Substitutions in a minibinder against thioredoxin domain-containing protein 9

The target was metazoan thioredoxin domain-containing protein 9.

Target sequence: MEDDELQVLERKRAAALKKHMKKKEEMLQQGHGVYTELSNEKEFFEVTKQSANVICHFYRSSTMRCSIVDKHLKDLAPKHIETKFCKINAEKSFFLVQRLNVRVLPTIVLIKDGKTVDYIIGFDDLGGVDDFSTEMMEWRIARANVINYSGDLSVPPGKSSRKSTNPLIRYKPKTIRGGNDDSDSD

Starting binder sequence: NSESSESNRYVLDMMIDIVKDSGLPGAEYTIEALKKMFAAGASFDEMWEVFEDFEKKYKEANQ

Structure prediction before any mutation:
Amino acid sequence: MEDDELQVLERKRAAALKKHMKKKEEMLQQGHGVYTELSNEKEFFEVTKQSANVICHFYRSSTMRCSIVDKHLKDLAPKHIETKFCKINAEKSFFLVQRLNVRVLPTIVLIKDGKTVDYIIGFDDLGGVDDFSTEMMEWRIARANVINYSGDLSVPPGKSSRKSTNPLIRYKPKTIRGGNDDSDSD
Amino acid sequence: NSESSESNRYVLDMMIDIVKDSGLPGAEYTIEALKKMFAAGASFDEMWEVFEDFEKKYKEANQ
């Protein structure tokens, strides 16, 4: 009797695991799990067509802060196979930059179910410092509901264990259009 | 299923908004063409060709 009940439980666990693994394989076949570069605007549209959750970093090679973003997104992509993590060169994506109103680099565009749902513009939402943690980036992305997140969305991670020591006053530098324009703030 | 017609709708809406906001003469014809192609079940590649032609015209006008 105990062995029969245990056998039923083991079958249920095995079936659930198999379904989970199949779903994982499908996402990997879509190219999730790896932080990739999109070569052009056509590939951006293809990704948004194929994936329900998309995180796209608009970057410029000459901007060091974009390299900081790359490092975090590269680490996060394999942890969140439910989401397509990618980047596109803002200098080669004029129409996307205009349509999405990308004025500050880096900007991360967050897309869910065929809708742009959020933007991460520069580092202001990441503590305003260059050395923010990967966990801080993960939390900020999770607020847009574009990744599975097990933490508390109301409390930024590492805030109690990491101090801002930047001696500069906290401000958003003025861009061509102003990165603190109401159309860019969320 | 996120790769379905819902995802094609997002692409269509993005293309239309870009064309609409461009200010180019004749933008409405491009928008109409994209909408008709989408309704007829045109592939992404077919819609992309129409949009790419618009992109070329826009870049020429804004150089």
């Amino acid at each position: 009797m105990e062995d029969d009940e245990l056998q039923v439980l083991e079958r249920k666990r095995a079936a659930a695991l198999k379904k989970h693994m199949k779903k994982k394989e499908e996402m990997l076949q879509q190219g999730h799990g790896v932080y990739t570069e999109l070569s052009n605007e056509k590939e951006f549209f293809e990704v948004t067509k194929q994936s329900a959750n998309v995180i796209c970093h608009f970057y410029r090679s000459s901007t060091m802060r974009c390299s900081i973003v790359d490092k975090h997104l590269k680490d996060l992509a394999p942890k969140h196979i439910e989401t397509k993590f990618c980047k596109i060169n803002a200098e080669k994506s004029f129409f996307l930059v205009q349509r999405l109103n990308v004025r500050v680099l880096p900007t991360i565009v967050l897309i869910k179910d065929g809708k742009t749902v959020d933007y991460i513009i520069g580092f202001d939402d990441l503590g305003g410092v260059d050395d923010f943690s990967t966990e801080m980036m993960e939390w900020r992305i999770a607020r847009a509901n574009v990744i599975n997140y097990s933490g508390d969305l109301s409390v930024p991670p590492g805030k109690s264990s990491r101090k801002s020591t930047n001696p500069l006053i906290r401000y958003k530098p003025k861009t061509i259009r102003g990165g603190n324009d109401d159309s860019d703030s969320d | 299923n996120s790769e379905s017609s819902e995802s094609n709708r997002y692409v269509l809406d993005m293309m239309i908004d870009i064309v609409k906001d461009s200010g180019l003469p004749g933008a409405e014809y491009t928008i109409e063409a994209l909408k008709k192609m989408f309704a007829a079940g045109a592939s992404f590649d077919e819609m992309w060709e129409v949009f790419e032609d618009f992109e070329k015209k826009y870049k020429e006008a804004n150089q």

All structures and binding outcomes described here were computed, not measured.

The first mutant changed D to E at position 21, in helix 1 of the binder. The starting design had no reliable placement on the target, so D21 had no assignable partners. Predicted binding was essentially unchanged. The mutant could not be placed either, and the starting design remained the incumbent.

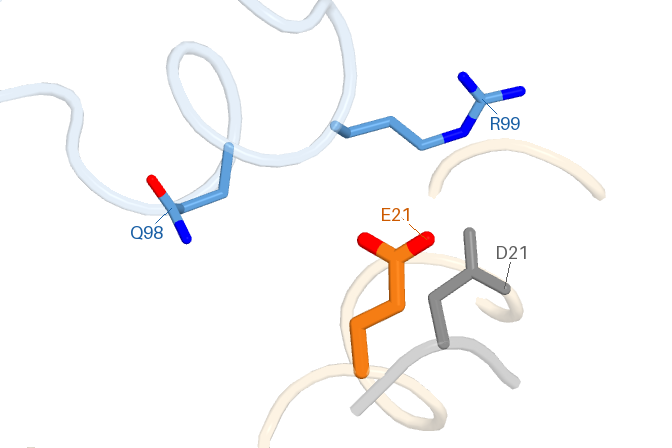
D to E at position 21 near target Q98 and R99, with the old side chain gray, the new one orange and target residues blue. Here and below, any dashes link polar atoms that lie close in one sampled model; the text goes by what most predictions agree on, which may be fewer bonds.

In helix 3, the next mutant changed F to W at position 54, again with no known contacts for the old residue. It was predicted to bind better and became the incumbent. The binder now settled into a defined pose, with W54 against target F95. The broader indole probably covered this aromatic side chain well enough to help anchor the helix.

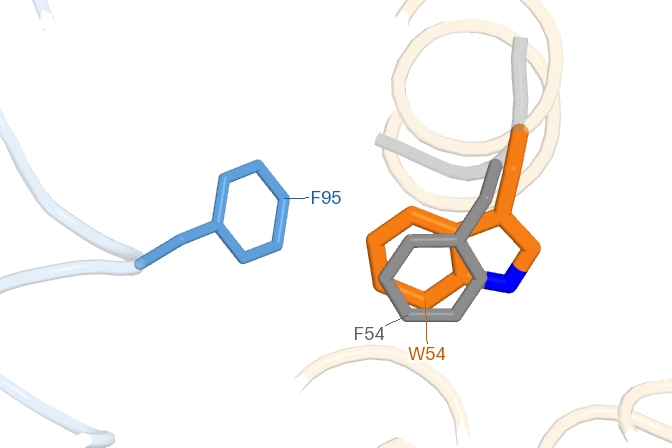
F to W at position 54, with target F95.

Next came E to L at position 55 of helix 3. The glutamate lay against target F95 and close to the like charge of target E41. The substitution was computed to be unfavorable, and the pose became uncertain. Removing the repulsion was evidently not enough, perhaps because a branched, nonpolar side chain had nothing to offer the E41 carboxylate.

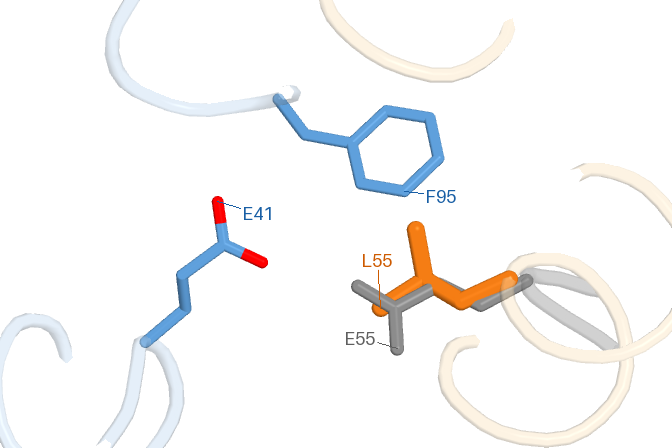
E to L at position 55, with target E41 and F95.

Back in helix 1, S was changed to K at position 7. The serine hydrogen-bonded to the backbone of target T48 and rested against target K49. Predicted binding was weaker, with no dependable pose. A lysine would likely struggle to reproduce that short-range bond, and it would bring positive charge alongside K49.

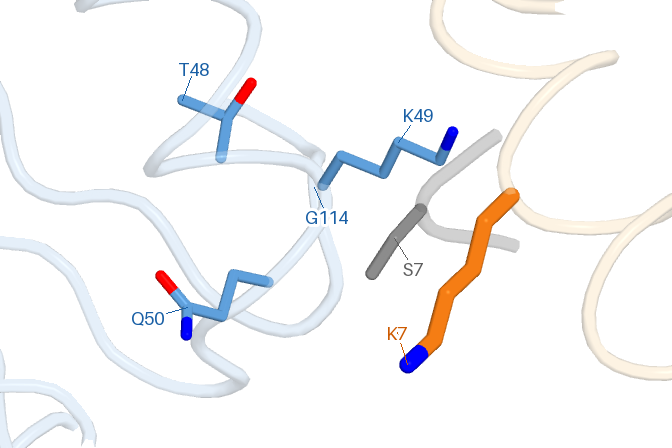
S to K at position 7, with target T48, K49, Q50 and G114.

Another mutant changed F to H at position 44, in helix 3. This phenylalanine nestled among target K42, F45, E46 and K49. The mutant was less likely to bind, by the model, and its placement was unresolved. The smaller, more polar imidazole was presumably a poorer match for the F45 ring and the aliphatic stems of the charged residues around it.

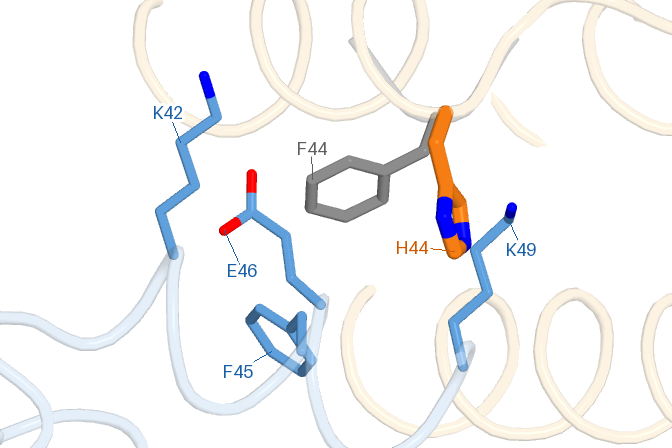
F to H at position 44, laid onto the earlier design's pose, with target K42, F45, E46 and K49.

Position 55 was then changed from E to H, replacing the glutamate that touched target F95 and sat near target E41. This mutant was predicted to bind worse. No convincing pose emerged to explain why. Histidine can donate a hydrogen bond, but its short, rigid side chain may have been unable to present one to E41.

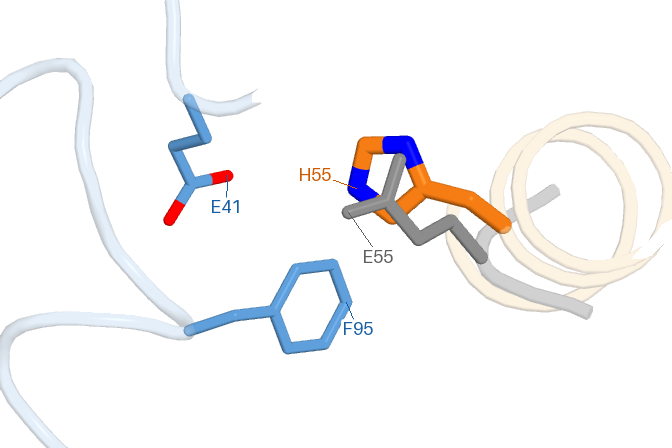
E to H at position 55, with target E41 and F95.

The following substitution was M to F at position 14, in helix 1, where methionine contacted target F45, R99 and L100. Predicted binding weakened, and the model no longer placed the binder reliably. A flexible methionine can follow an irregular surface, whereas a phenyl ring may have been too wide or too stiff for this space.

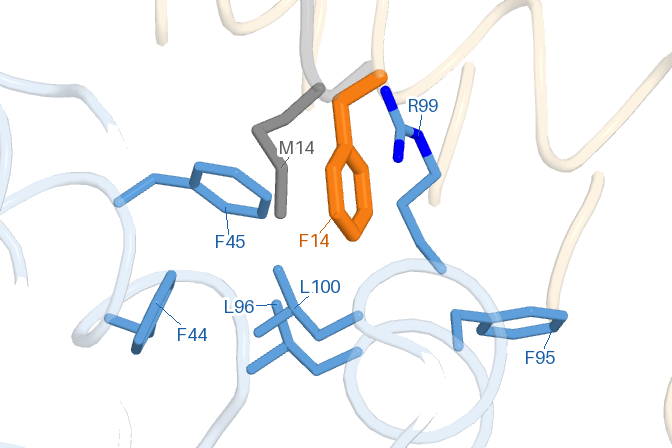
M to F at position 14, with target F44, F45, F95, L96, R99 and L100.

The glutamate between target E41 and F95 was replaced again, with E to Q at position 55. The substitution was computed to be favorable, and this mutant, which also carried W54, became the incumbent. Q55 kept the F95 contact and hydrogen-bonded to E41, while binder S7 gained a hydrogen bond to the backbone of target K49. Glutamine probably suited the site because it preserved the reach and shape of glutamate while turning a repelling group into a donor. Neither leucine nor histidine offered that combination.

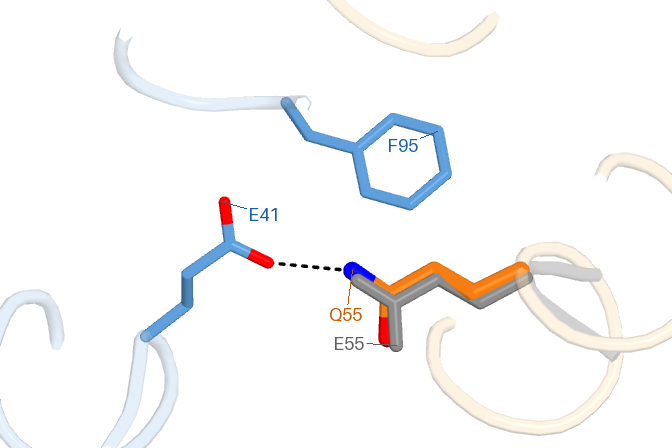
E to Q at position 55, with target E41 and F95.

From there, W was changed to A at position 48 of helix 3. The tryptophan lay across target E41, K42 and F45. The mutant was much less likely to bind, by the model, and had no settled pose. A methyl group could cover very little of the surface that the indole had buried, which likely accounted for the loss.

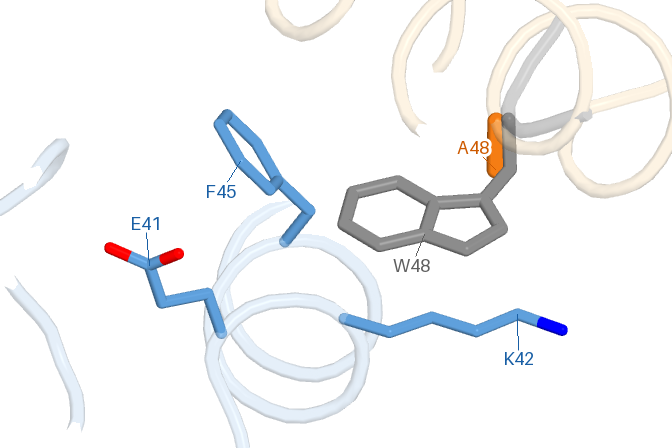
W to A at position 48, laid onto the earlier design's pose, with target E41, K42 and F45.

In helix 1, Y was changed to F at position 10. The tyrosine touched target T48 and the loop residues G114 and K115. Predicted binding stayed about level, and the incumbent was retained. F10 lay against target D113 and G114, and binder S7 lost its bond to the target K49 backbone. The tyrosine hydroxyl seemed to offer little net benefit.

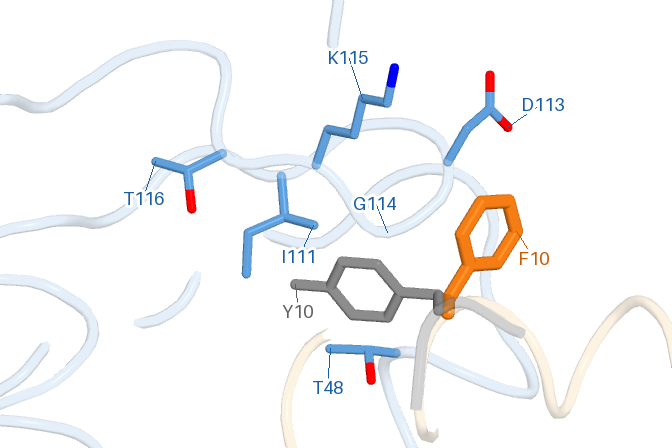
Y to F at position 10, with target T48, D113, G114 and K115 among the residues drawn.

The next mutant changed M to A at position 14, shortening the side chain that reached target F45, R99 and L100. It was predicted to bind worse, although it kept a defined pose. A14 touched only F45, and binder Y10 lost contact with target T48. Together with the phenylalanine result, this suggested a site that needed filling but was particular about shape.

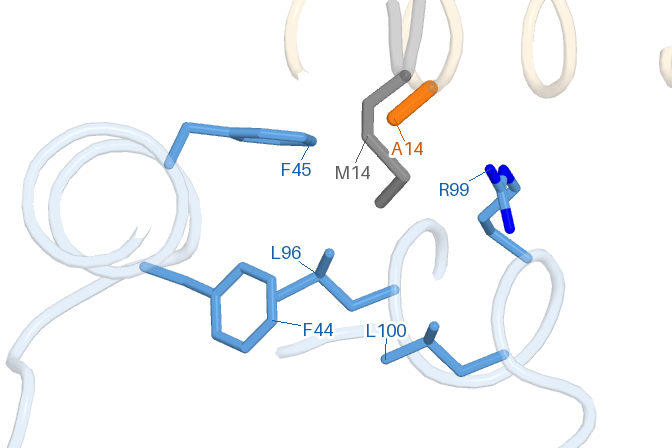
M to A at position 14, with target F44, F45, L96, R99 and L100.

The same methionine, with its contacts to target F45, R99 and L100, was then replaced by M to S at position 14. Here predicted binding was much weaker, and no reliable pose remained. Serine was about as short as alanine but also put a hydroxyl into largely nonpolar surroundings, a plausible reason for the steeper decline.

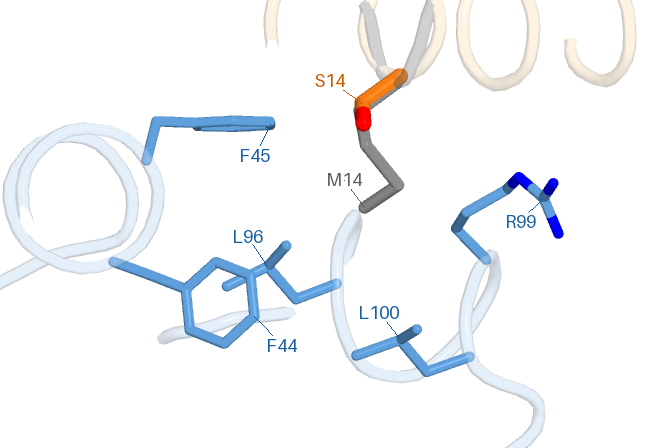
M to S at position 14, laid onto the earlier design's pose, with target F44, F45, L96, R99 and L100.

Returning to helix 3, W to D at position 48 replaced the indole spanning target E41, K42 and F45. The substitution was computed to be strongly unfavorable and left the placement uncertain. Any attraction to K42 apparently could not compensate, and E41 may have repelled the new charge. Since alanine had also fared badly, loss of the large ring was the simplest shared explanation.

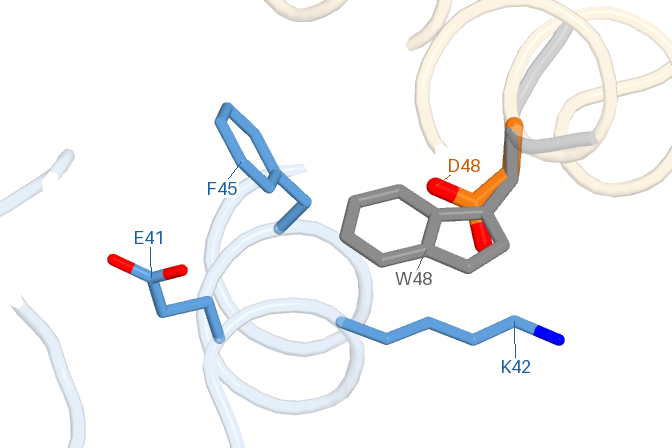
W to D at position 48, laid onto the earlier design's pose, with target E41, K42 and F45.

In helix 1, M was changed to D at position 15, where the methionine only grazed target F45. The mutant was about as likely to bind as the incumbent, by the model, and was not carried forward. D15 also just brushed F45. Binder Y10 gained contact with F45, while binder S7 traded its packing and backbone bond with target K49 for a different hydrogen bond to that residue. Position 15 was probably peripheral enough to leave a charge in solvent.

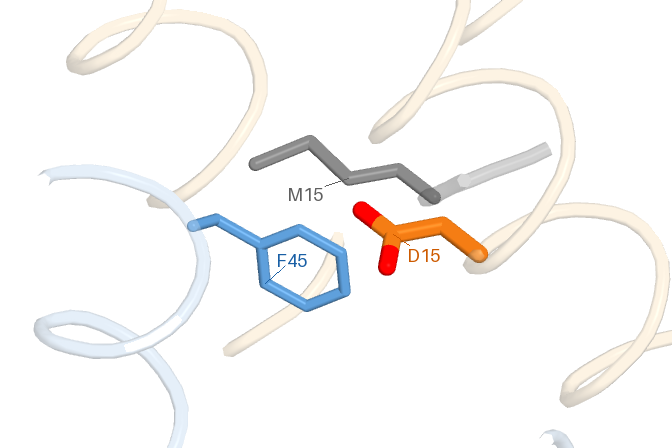
M to D at position 15, with target F45.

Then came F to E at position 51, a helix 3 residue with no persistent target contact. The mutant was predicted to bind far worse, and the binder could not be placed with confidence. Lost contacts did not explain this. F51 may have supported the binder's own core or the neighboring aromatic side chains, a role for which a carboxylate would be ill suited.

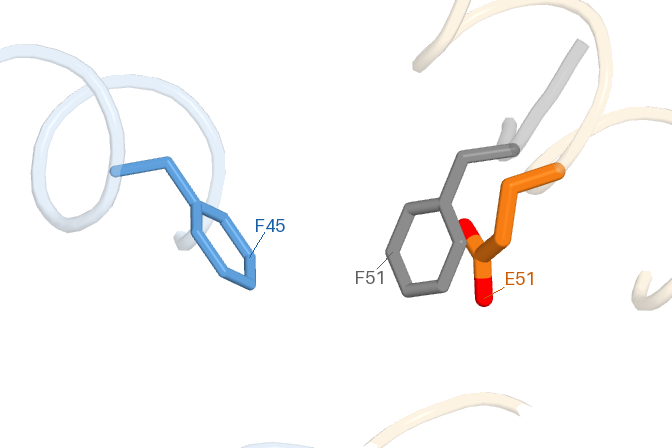
F to E at position 51, laid onto the earlier design's pose, with target F45.

Another mutant changed Y to I at position 10, replacing the ring that met target T48, G114 and K115. Predicted binding was much stronger, and this became the incumbent, with W54 and Q55 retained. I10 itself touched only G114. Elsewhere, binder E3 formed a salt bridge with target K49 and binder F51 came against target F45, while binder S7 lost its bond to the K49 backbone. Because phenylalanine had made little difference, the gain likely came from exchanging a ring for a compact aliphatic group, which may have let both helices seat better.

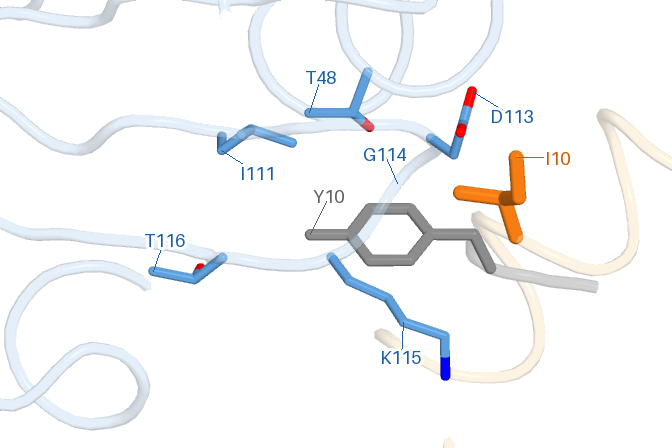
Y to I at position 10, with target T48, D113, G114 and K115 among the residues drawn.

On that background, E was changed to A at position 49 of helix 3, where the glutamate had no lasting contact with the target. The substitution was computed to be roughly neutral, so the incumbent stood. A49 likewise made no regular contact, although binder I18 gained one with target F45. The position probably faced away from the interface.

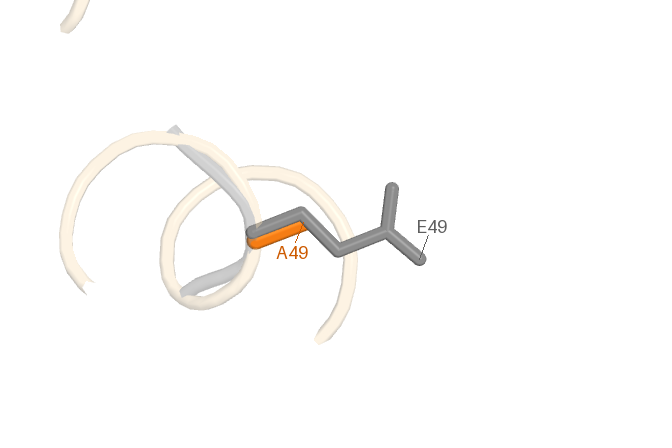
E to A at position 49, with no target residue close enough to be drawn.

Position 54 was changed from W to L, replacing the indole that rested against target F95. This mutant was far less likely to bind, by the model, and lacked a well-defined pose. Tryptophan had now outperformed both phenylalanine and leucine, in different backgrounds, suggesting that F95 called for a broad, flat partner and that hydrophobicity alone was insufficient.

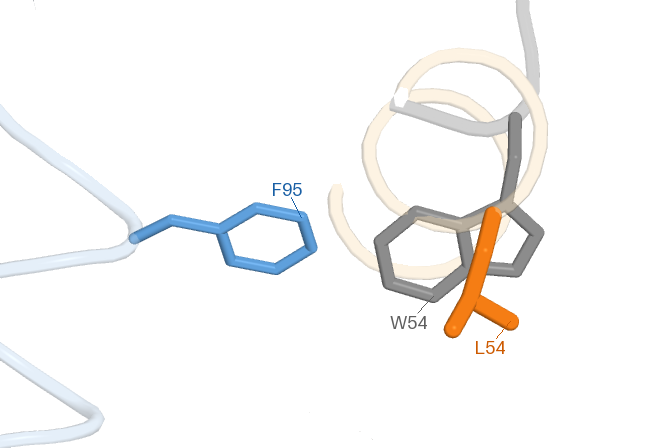
W to L at position 54, with target F95.

The best design overall carried Y to I at position 10, F to W at position 54 and E to Q at position 55. It had a confidently modelled interface and was predicted to bind far better than the starting design.

Final binder sequence: NSESSESNRIVLDMMIDIVKDSGLPGAEYTIEALKKMFAAGASFDEMWEVFEDWQKKYKEANQ

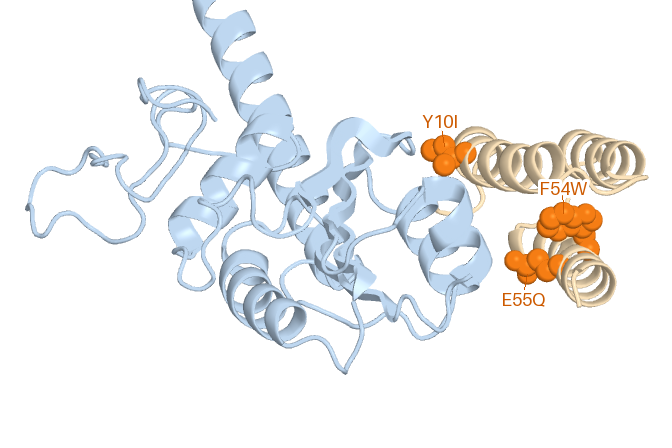
The final complex, with the target pale blue, the binder pale orange and side chains that differ from the start shown as orange spheres.

The predictions favored a binder that used helices 1 and 3 to cover target F45 and F95. In the final model, binder V11, M14, M15, F44, W48 and F51 gathered around F45, while binder I18, W54, Q55, Y58 and K59 met F95. Salt bridges bordered this surface, linking binder E3 to target K49, binder D45 to target K42, and binder D17 and D21 to target R99. Most of these were never varied, and position 21 was tested only before a pose existed, so their individual value remained unknown.

On the binder, the model preferred tryptophan at positions 48 and 54, phenylalanine at 44 and 51, and a long, flexible, nonpolar side chain at 14. It favored compact isoleucine over a ring at 10, serine over lysine at 7, and a neutral amide with the reach of glutamine at 55, near target E41. Positions 15 and 49 tolerated the substitutions tried. The changes to avoid, by these predictions, were shrinking the aromatic residues of helix 3 or making them polar, putting a short or rigidly bulky side chain at 14, and bringing a lysine up against target K49.